Scientist: The binder covers a mostly helical surface of an Rrf2 family transcriptional regulator from a Chitinophagaceae bacterium, mixing nonpolar and charged side chains.

The target is: MFSKSCEYSIRAILYIYKNTLDGNKISIEKISEAIGTPRHFTGKLLQVLAKQKIISSIKGPHGGFYIEPDAPGIQLSRVVEAIDSTEIFKACALGLNACSEEHPCPLHHQYKGIREQIKAMMENQTVQQLGKELGKEKVFVKNENNLG

Our starting minibinder is: SSPELERVYRRLAEIAAKYGGPIAEFIEEVHEKAMNGELSREEIIEIMQDFIEFFSDDPEVQRLAREMQRLLLEHMQ

Modelled complex:
């Protein structure tokens, strides 16, 4: 399961992609409001992504965050690794520190297979690919109780 | 700095490391800025309230964040 920081970061970057295709920049305030996340944490996560050059930023009153329309594909795995490191793809299902290939927990081999499928999914999807799906279907990035 | 504030900060930072490097960095930055007088009363309230909201599913972290908020505001007086 992804951390809350990783969930927020993925939701934020998809929103940025969708809403900056025309050259706009989007503020931390607008991003945090749109995806329903705490402003200061959202700001910190966006700064991390910008420092890692996953997204772009411009300082100043007319600045904000954006993704260039012709930017190279941004693998979701890059976002996860920037926020949670690679440990999410290596973690034991039972949280056992000593769990390894040499000393497996009871779920080790089954969970390893599931983790590898999750990792492959994150490596084979880009922010841009998922962002295009947001425009085609009723897919969402903000928690809401009812849609109608 | 009060020993109580430093104890609460240290415990919160330890727990925050479980949520990833950016969260641990953020707590360290807030503490450092508060000790250096670089945060207003209003900023401390807003930042720590965001902490409480971010950790809505973790009662221990919420309790520590509320305590850190109180202690930081007392430190400013």
């Amino acid at each position: 399961m992804f951390s809350k920081s990783c969930e927020y970061s993925i939701r934020a970057i998809l929103y940025i992609y969708k809403n900056t295709l025309d050259g706009n920049k989007i503020s931390i305030e607008k991003i945090s409001e749109a995806i329903g996340t705490p402003r200061h944490f959202t700001g910190k996560l966006l700064q991390v992504l910008a420092k890692q050059k996953i997204i772009s930023s411009i300082k100043g009153p007319h600045g904000g965050f954006y993704i260039e329309p012709d930017a190279p594909g941004i693998q979701l795995s890059r976002v996860v690794e920037a926020i949670d490191s690679t440990e999410i793809f290596k973690a034991c299902a039972l949280g056992l520190n000593a769990c390894s290939e040499e000393h497996p927990c009871p779920l080790h081999h089954q969970y390893k297979g599931i983790r590898e499928q999750i990792k492959a999914m994150m490596e084979n999807q880009t922010v841009q690919q998922l962002g295009k799906e947001l425009g085609k279907e009723k897919v969402f990035v903000k928690n809401e109780n009812n849609l109608g | 700095s009060s020993p109580e504030l430093e104890r609460v900060y240290r415990r919160l930072a330890e727990i925050a490391a479980k949520y990833g490097g950016p969260i641990a960095e953020f707590i360290e930055e807030v503490h450092e800025k508060a000790m250096n007088g670089e945060l207003s009363r209003e900023e401390i309230i807003e930042i720590m309230q965001d902490f409480i909201e971010f950790f809505s599913d973790d009662p221990e972290v919420q309790r520590l964040a509320r305590e850190m908020q109180r202690l930081l505001l007392e430190h400013m007086q």

Colleague: Nothing here is synthesized or tested; all structures and outcomes are predictions. Each candidate is compared with the reference, the best design so far.

Scientist: Take p.Tyr19Asn + p.Ile23Lys + p.Glu29Asp. In the binder, Tyr19 grazes target Ser3, Ser5 and Asp84, Ile23 rests on target Phe41, and Glu29 forms a salt bridge with target Lys44.

Colleague: The model finds this far less likely to bind and cannot place it confidently. Putting a charge beside Phe41 or shortening the acid that reaches Lys44 could be responsible.

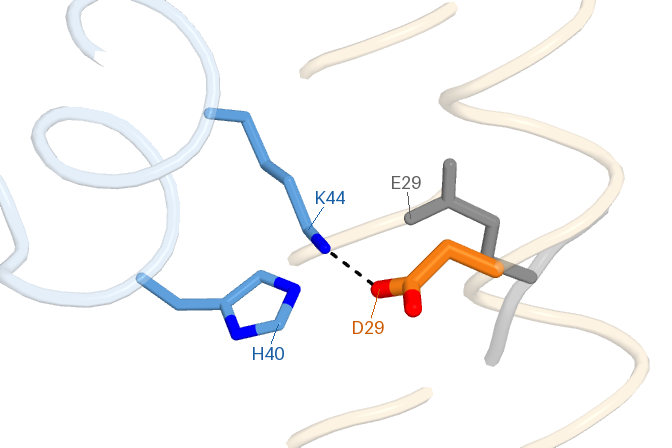
The p.Glu29Asp edit near target His40 and Lys44; close-ups show old side chains gray, new ones orange and target residues blue. Dashes in these pictures mark polar contacts in a single prediction; the text follows the consensus of the predictions, so the two can differ.

Scientist: What about p.Ile27Thr, in helix 2? Ile27 has no lasting contact with the target.

Colleague: Binding becomes more likely, by the model, so this is the new reference. Thr27 makes no steady contact either, though binder Asp50 now packs against target Phe41. Any benefit is presumably indirect.

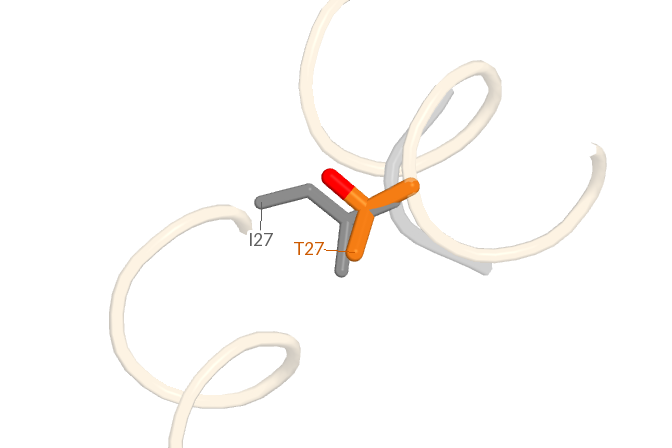
The p.Ile27Thr edit, with no target residue close enough to draw.

Scientist: And p.Asp50Leu + p.Phe51Ile + p.Phe54Tyr, in helix 3? Asp50 hydrogen-bonds to the backbone of target Arg39 and His40. Both phenylalanines touch target Phe41, and Phe54 also meets target Lys4 and Tyr8.

Colleague: That is predicted to be much less likely to bind, with no reliable pose. Leucine's side chain cannot accept hydrogen bonds, a plausible cause, although the aromatic edits may contribute.

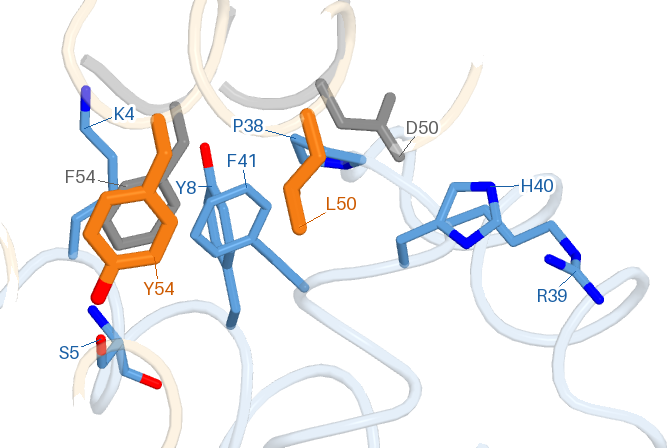
The p.Phe54Tyr and p.Asp50Leu edits, overlaid on the earlier pose, near target Tyr8 and Pro38 to Phe41.

Scientist: How does p.Phe26Tyr + p.Asp50Val fare? Phe26 lies against target His40, Phe41 and Lys44, while Asp50 holds the neighboring target backbone.

Colleague: The modelled chance of binding falls sharply, and no convincing complex emerges. Valine may leave those backbone NH groups unpartnered, and tyrosine might bury a hydroxyl.

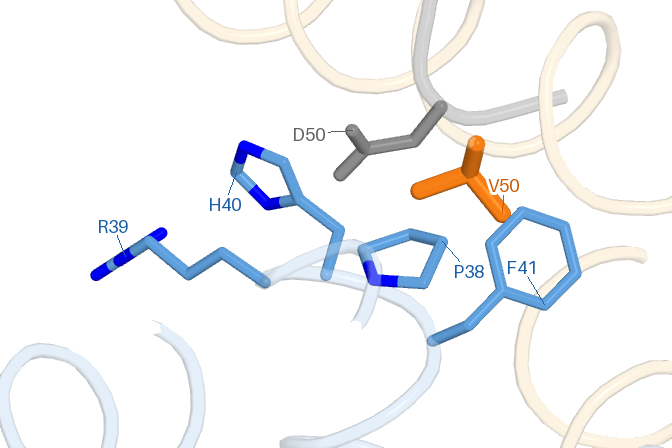
The p.Asp50Val edit, overlaid on the earlier pose, beside target Pro38 to Phe41.

Scientist: Consider p.Pro22Trp + p.Ile47Trp. Pro22 nestles against target Leu45, Val48 and Ile83, and Ile47 touches target His40.

Colleague: Far less likely to bind, says the model, and its placement is uncertain. Tryptophan may be too bulky at either site.

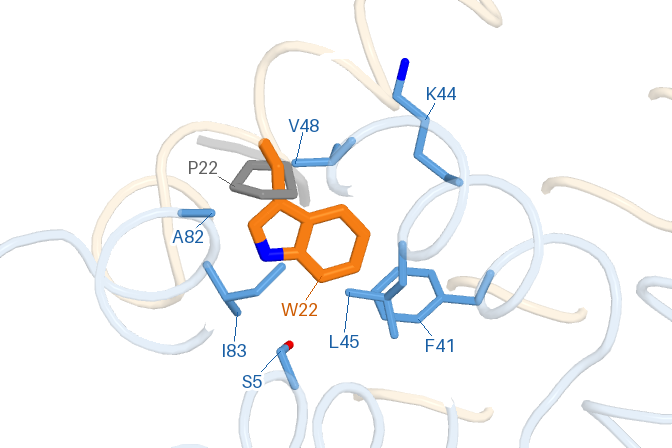
The p.Pro22Trp edit among target Leu45, Val48 and Ile83.

Scientist: What happens with p.Asp50Thr + p.Phe54Leu + p.Asp57Leu? Asp50 bonds to the target backbone, Phe54 contacts target Lys4, Tyr8 and Phe41, and Asp57, in a loop, brushes that lysine.

Colleague: Predicted binding is much less likely. Thr50 still touches target Pro38 and Phe41 but loses the hydrogen bonds, and both leucines miss Lys4. Binder Phe51, Glu53 and Phe55 lose contacts too, suggesting that helix 3 loosens.

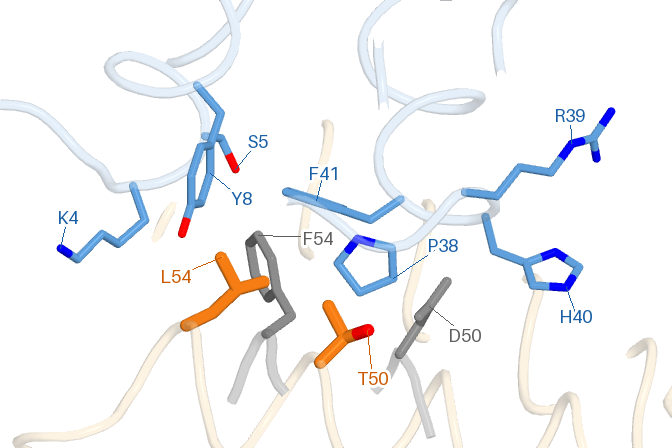
The p.Phe54Leu and p.Asp50Thr edits near target Lys4, Tyr8 and Pro38 to Phe41.

Scientist: And p.Ile47Lys + p.Phe55Met? Ile47 leans on target His40, and Phe55 on target Phe41.

Colleague: The model rates it far less likely to bind and settles on no trustworthy pose. Trading a branched hydrophobe and a ring for flexible chains may undermine packing.

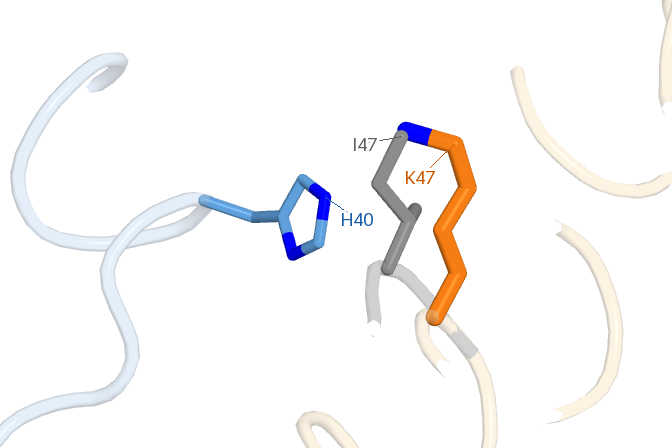
The p.Ile47Lys edit beside target His40.

Scientist: Take p.Phe26Trp + p.Phe54Asp + p.Phe55Met. These binder phenylalanines all touch target Phe41.

Colleague: The computed likelihood of binding drops steeply, leaving no dependable structure of the complex. Asp54 would bring charge to an aromatic patch, though its effect cannot be separated from the others.

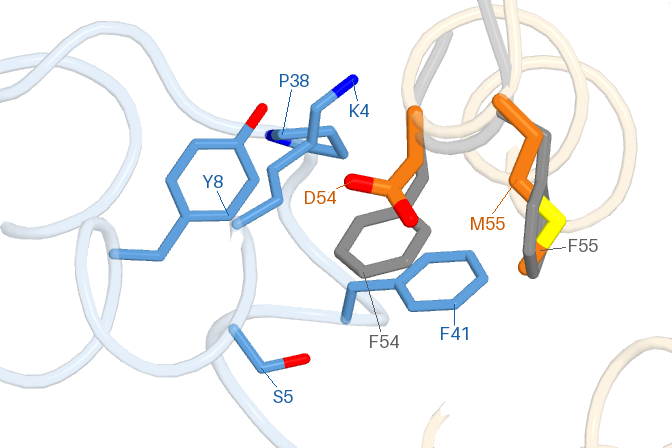
The p.Phe54Asp and p.Phe55Met edits, overlaid on the earlier pose, near target Tyr8, Pro38 and Phe41.

Scientist: What about p.Gly21Pro + p.Val61Ala, in helices 2 and 4? Neither original residue touches the target consistently.

Colleague: This one is more likely to bind, by the model, and becomes the reference. Pro21 packs against target Asp84, while Ala61 makes no steady contact. Binder Tyr19 gains backbone hydrogen bonds with target Ser3 and Ser5 and packs on target Lys4. Meanwhile, binder Phe54 releases Lys4 and Phe55 leaves target Phe41. Proline may stiffen the start of helix 2 and position Tyr19, but neither edit is isolated.

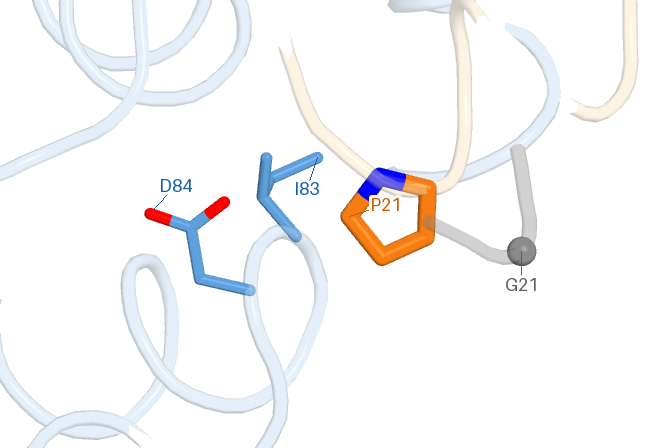
The p.Gly21Pro edit near target Ile83 and Asp84.

Scientist: And p.Ala16Gly + p.Phe26Leu + p.Glu46Ser? Ala16 has no steady target contact, Phe26 meets target His40, Phe41 and Lys44, and Glu46 skims His40.

Colleague: The model makes binding more likely, and these edits are carried forward. Leu26 keeps Phe41 and Lys44 but gives up His40, while Gly16 and Ser46 change little in contact. Binder Pro22 gains Lys44 and loses target Ser5. An aromatic ring seems unnecessary at 26, although the contacts don't reveal which edit helps.

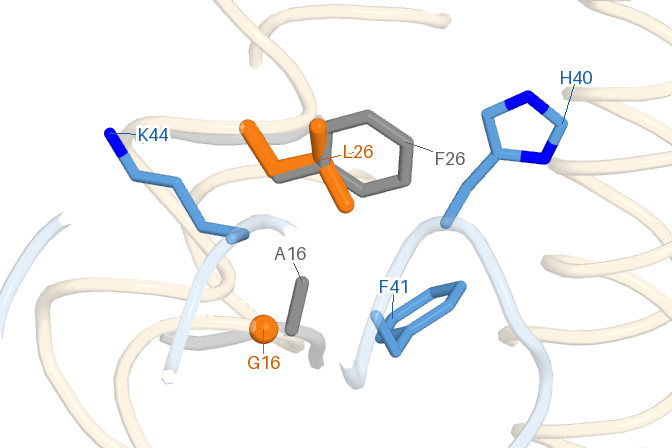
The p.Phe26Leu and p.Ala16Gly edits, with target His40, Phe41 and Lys44.

Scientist: How about p.Ile23Ala + p.Glu53Leu? Ile23 covers target Phe41, and Glu53 lies against target Pro38.

Colleague: It is less likely to bind in the prediction. Both replacements only graze those partners, and binder Tyr19 loses a backbone bond with target Ser5. Binder Phe54 and Ser56 gain hydrogen bonds to target Lys4, apparently too little compensation. Alanine is probably too short to cover Phe41.

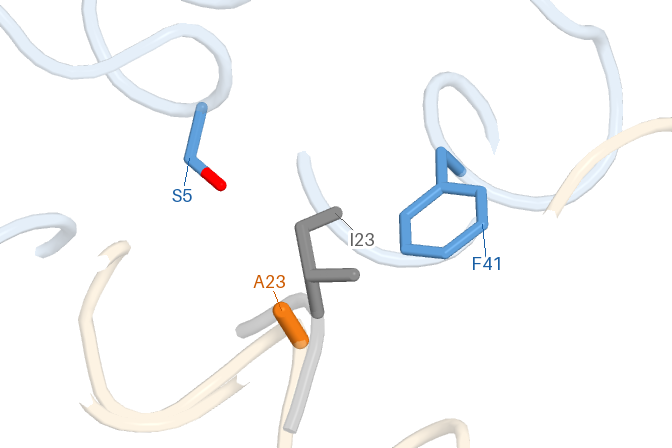
The p.Ile23Ala edit near target Ser5 and Phe41.

Scientist: Consider p.Glu29Ile + p.Asp50Pro + p.Phe51Tyr. Glu29 pairs with target Lys44, Asp50 hydrogen-bonds to target Arg39 and His40, and Phe51 touches target Phe41.

Colleague: By the model, binding is far less likely, and the pose is unresolved. The edits remove acids that suit those polar partners, and proline could also kink helix 3.

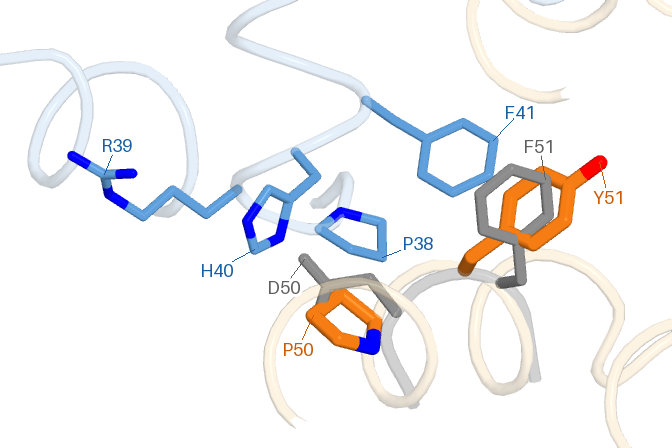
The p.Asp50Pro and p.Phe51Tyr edits, overlaid on the earlier pose, near target Pro38 to Phe41.

Scientist: What does p.Pro22Glu do alone? Pro22 now contacts target Lys44, Leu45, Val48 and Ile83.

Colleague: It leaves the design much less likely to bind, the model says. Glu22 loses Ile83, and binder Tyr19 loses its hold on target Ser3, Lys4 and Ser5, though binder Phe54 and Asp57 bond to Lys4. This nonpolar patch seems to suit a compact, rigid ring better than a charged chain.

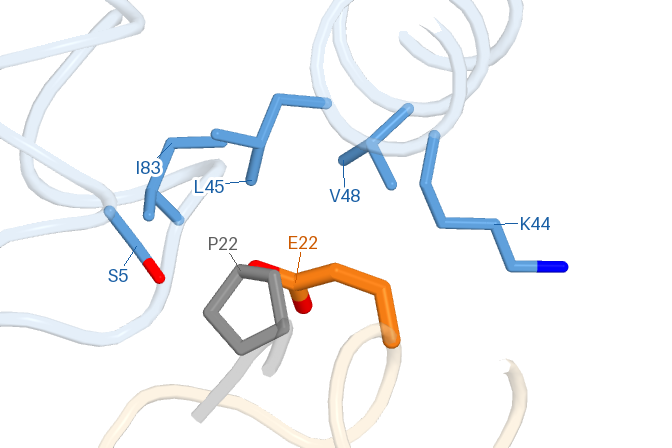
The p.Pro22Glu edit among target Lys44, Leu45, Val48 and Ile83.

Scientist: And p.Gly20Leu + p.Pro21Lys + p.Ile23Thr? Gly20, in a loop, brushes target Ser3, Ser5 and Asp84; Pro21 touches Asp84, and Ile23 target Phe41.

Colleague: The predicted chance of binding is far lower. Leu20 packs on Ser5, Lys21 hydrogen-bonds to the backbone of target Glu81 and Ile83, and Thr23 retains Phe41. However, binder Tyr19 loses its contacts with Ser3 and target Lys4. Replacing glycine and proline may distort the turn that positions it.

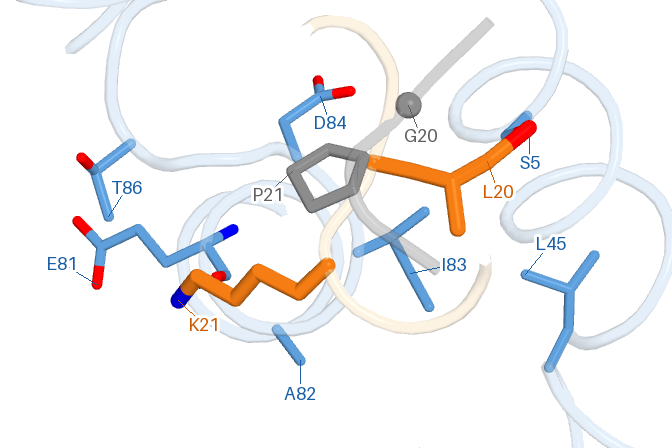
The p.Pro21Lys and p.Gly20Leu edits near target Ser5, Glu81, Ile83 and Asp84.

Scientist: Take p.Pro22Lys + p.Leu26Ile + p.Asp50Ser. Pro22 occupies the patch around target Val48, Leu26 meets target Phe41 and Lys44, and Asp50 bonds to target Arg39 and His40.

Colleague: The model judges it much less likely to bind. Ile26 keeps its partners, but Lys22 touches only Val48, and Ser50's hydrogen bonding shrinks to the His40 backbone. Binder Glu25 loses its salt bridge to Lys44, which binder Lys33 now approaches. Poorer packing and charge repulsion may both contribute.

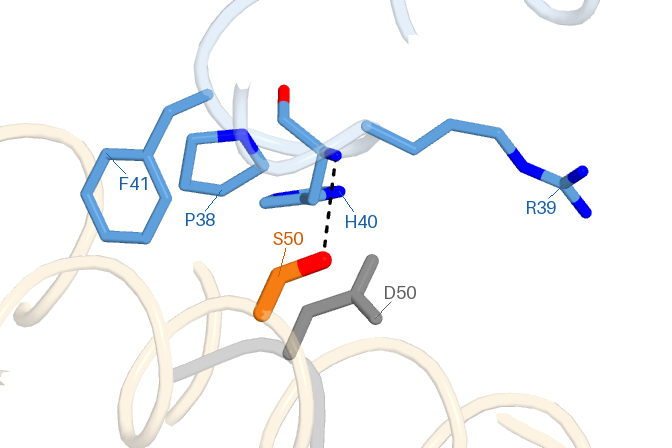
The p.Asp50Ser edit beside target Arg39, His40 and Phe41.

Scientist: What about p.Pro21Asp + p.Leu26Ala? Pro21 rests on target Asp84, and Leu26 on target Phe41 and Lys44.

Colleague: Binding comes out far less likely in the model. Asp21 merely brushes target Ile83, Ala26 misses Phe41, and binder Glu25 again loses its salt bridge. Aspartate may be repelled by Asp84, while alanine probably leaves a gap.

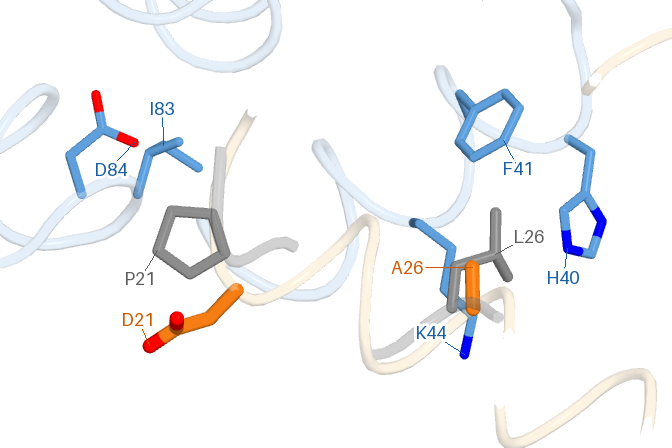
The p.Leu26Ala and p.Pro21Asp edits near target Phe41, Lys44, Ile83 and Asp84.

Scientist: And p.Glu53His, where Glu53 touches target Pro38?

Colleague: It is about as likely to bind, by the model, so the reference stays. His53 also packs on Pro38, suggesting that this contact needs no negative charge.

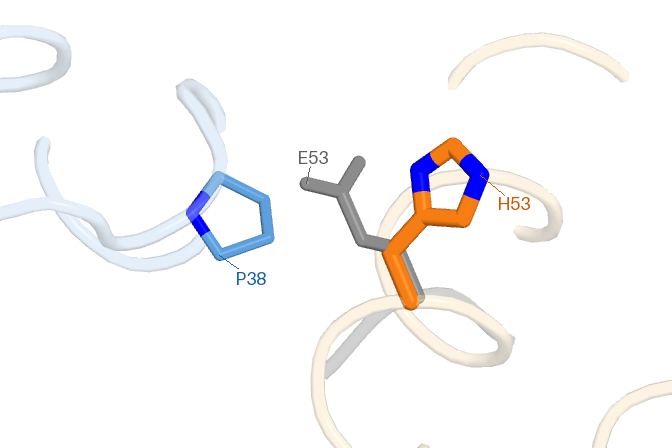
The p.Glu53His edit beside target Pro38.

Scientist: Consider p.Glu25Asp + p.Leu26Lys + p.Glu29Pro. Both glutamates form salt bridges with target Lys44, and Leu26 packs against it and target Phe41.

Colleague: That is far less likely to bind, with the model unsure where it sits. Lys26 would put like charges together, Asp25 has less reach, and Pro29 removes an acid and may break helix 2.

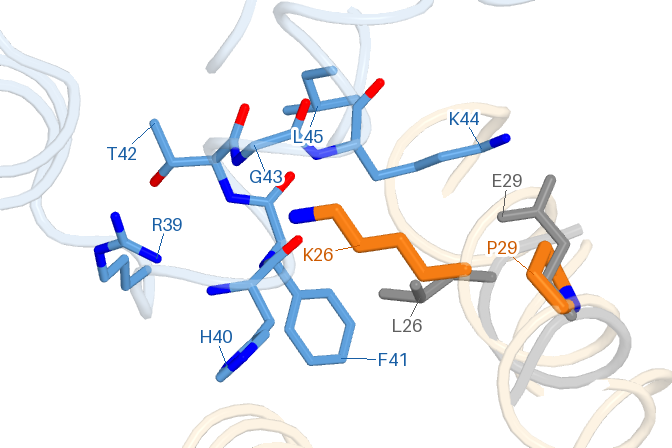
The p.Leu26Lys and p.Glu29Pro edits, overlaid on the earlier pose, near target Phe41 and Lys44.

Scientist: How does p.Pro22Trp + p.Leu26Trp fare? Pro22 touches target Lys44, Leu45, Val48 and Ile83, and Leu26 target Phe41 and Lys44.

Colleague: The model puts its chance of binding much lower. Trp22 reaches Phe41 and hydrogen-bonds to target Ser5, and Trp26 adds target His40. Yet Trp22 misses Ile83, and binder Tyr19 loses target Ser3, Lys4 and Ser5. The large rings may displace that end of the interface.

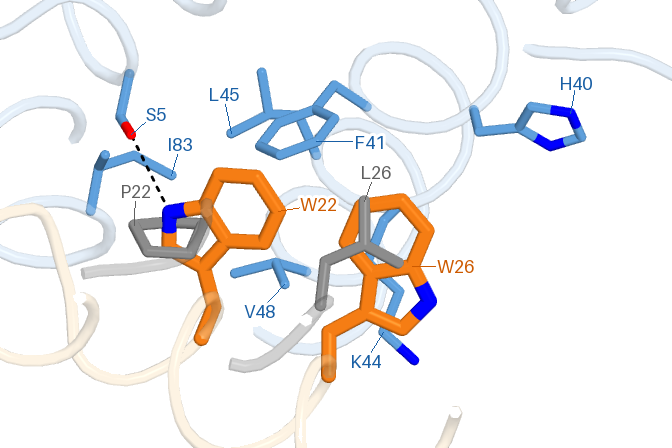
The p.Pro22Trp and p.Leu26Trp edits among target Ser5, His40, Phe41, Lys44 and Val48.

Scientist: Which design is best overall?

Colleague: The one carrying p.Ala16Gly + p.Gly21Pro + p.Phe26Leu + p.Ile27Thr + p.Glu46Ser + p.Val61Ala. It has a confidently predicted interface and is far more likely to bind than the start, by the model.

Its sequence is: SSPELERVYRRLAEIGAKYGPPIAELTEEVHEKAMNGELSREEIISIMQDFIEFFSDDPEAQRLAREMQRLLLEHMQ

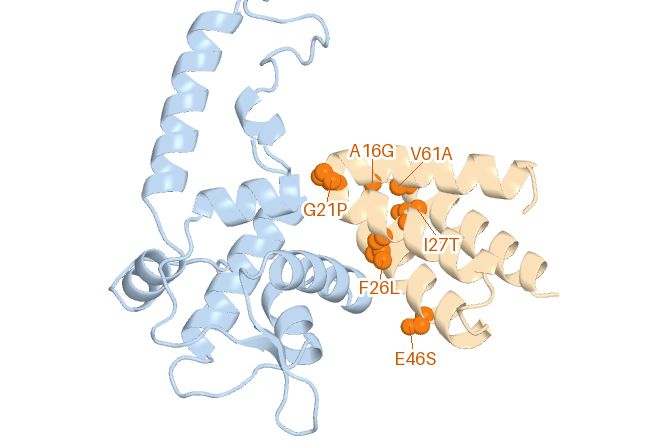
The final complex, with the target pale blue, the binder pale orange and side chains differing from the start as orange spheres.

Scientist: So what does this target want from a binder?

Colleague: The predictions favor nonpolar cover for target Phe41, supplied by binder Ile23, Leu26, Phe51 and Phe54, with Ile47 against target His40. They favor compact Pro22 on target Leu45, Val48 and Ile83, and a Gly20–Pro21 turn that may help Tyr19 bond to the target's N-terminal segment.

On the polar side, they favor Asp50 facing the backbone of target Arg39 and His40, and Glu25 and Glu29 pairing with target Lys44. Binder position 53 accepts glutamate or histidine.

Avoid charge or bulk at binder position 22, alanine or lysine at 23 and 26, and replacing Asp50. Most of these cautions come from combined edits; the evidence against glutamate at 22 is the most direct.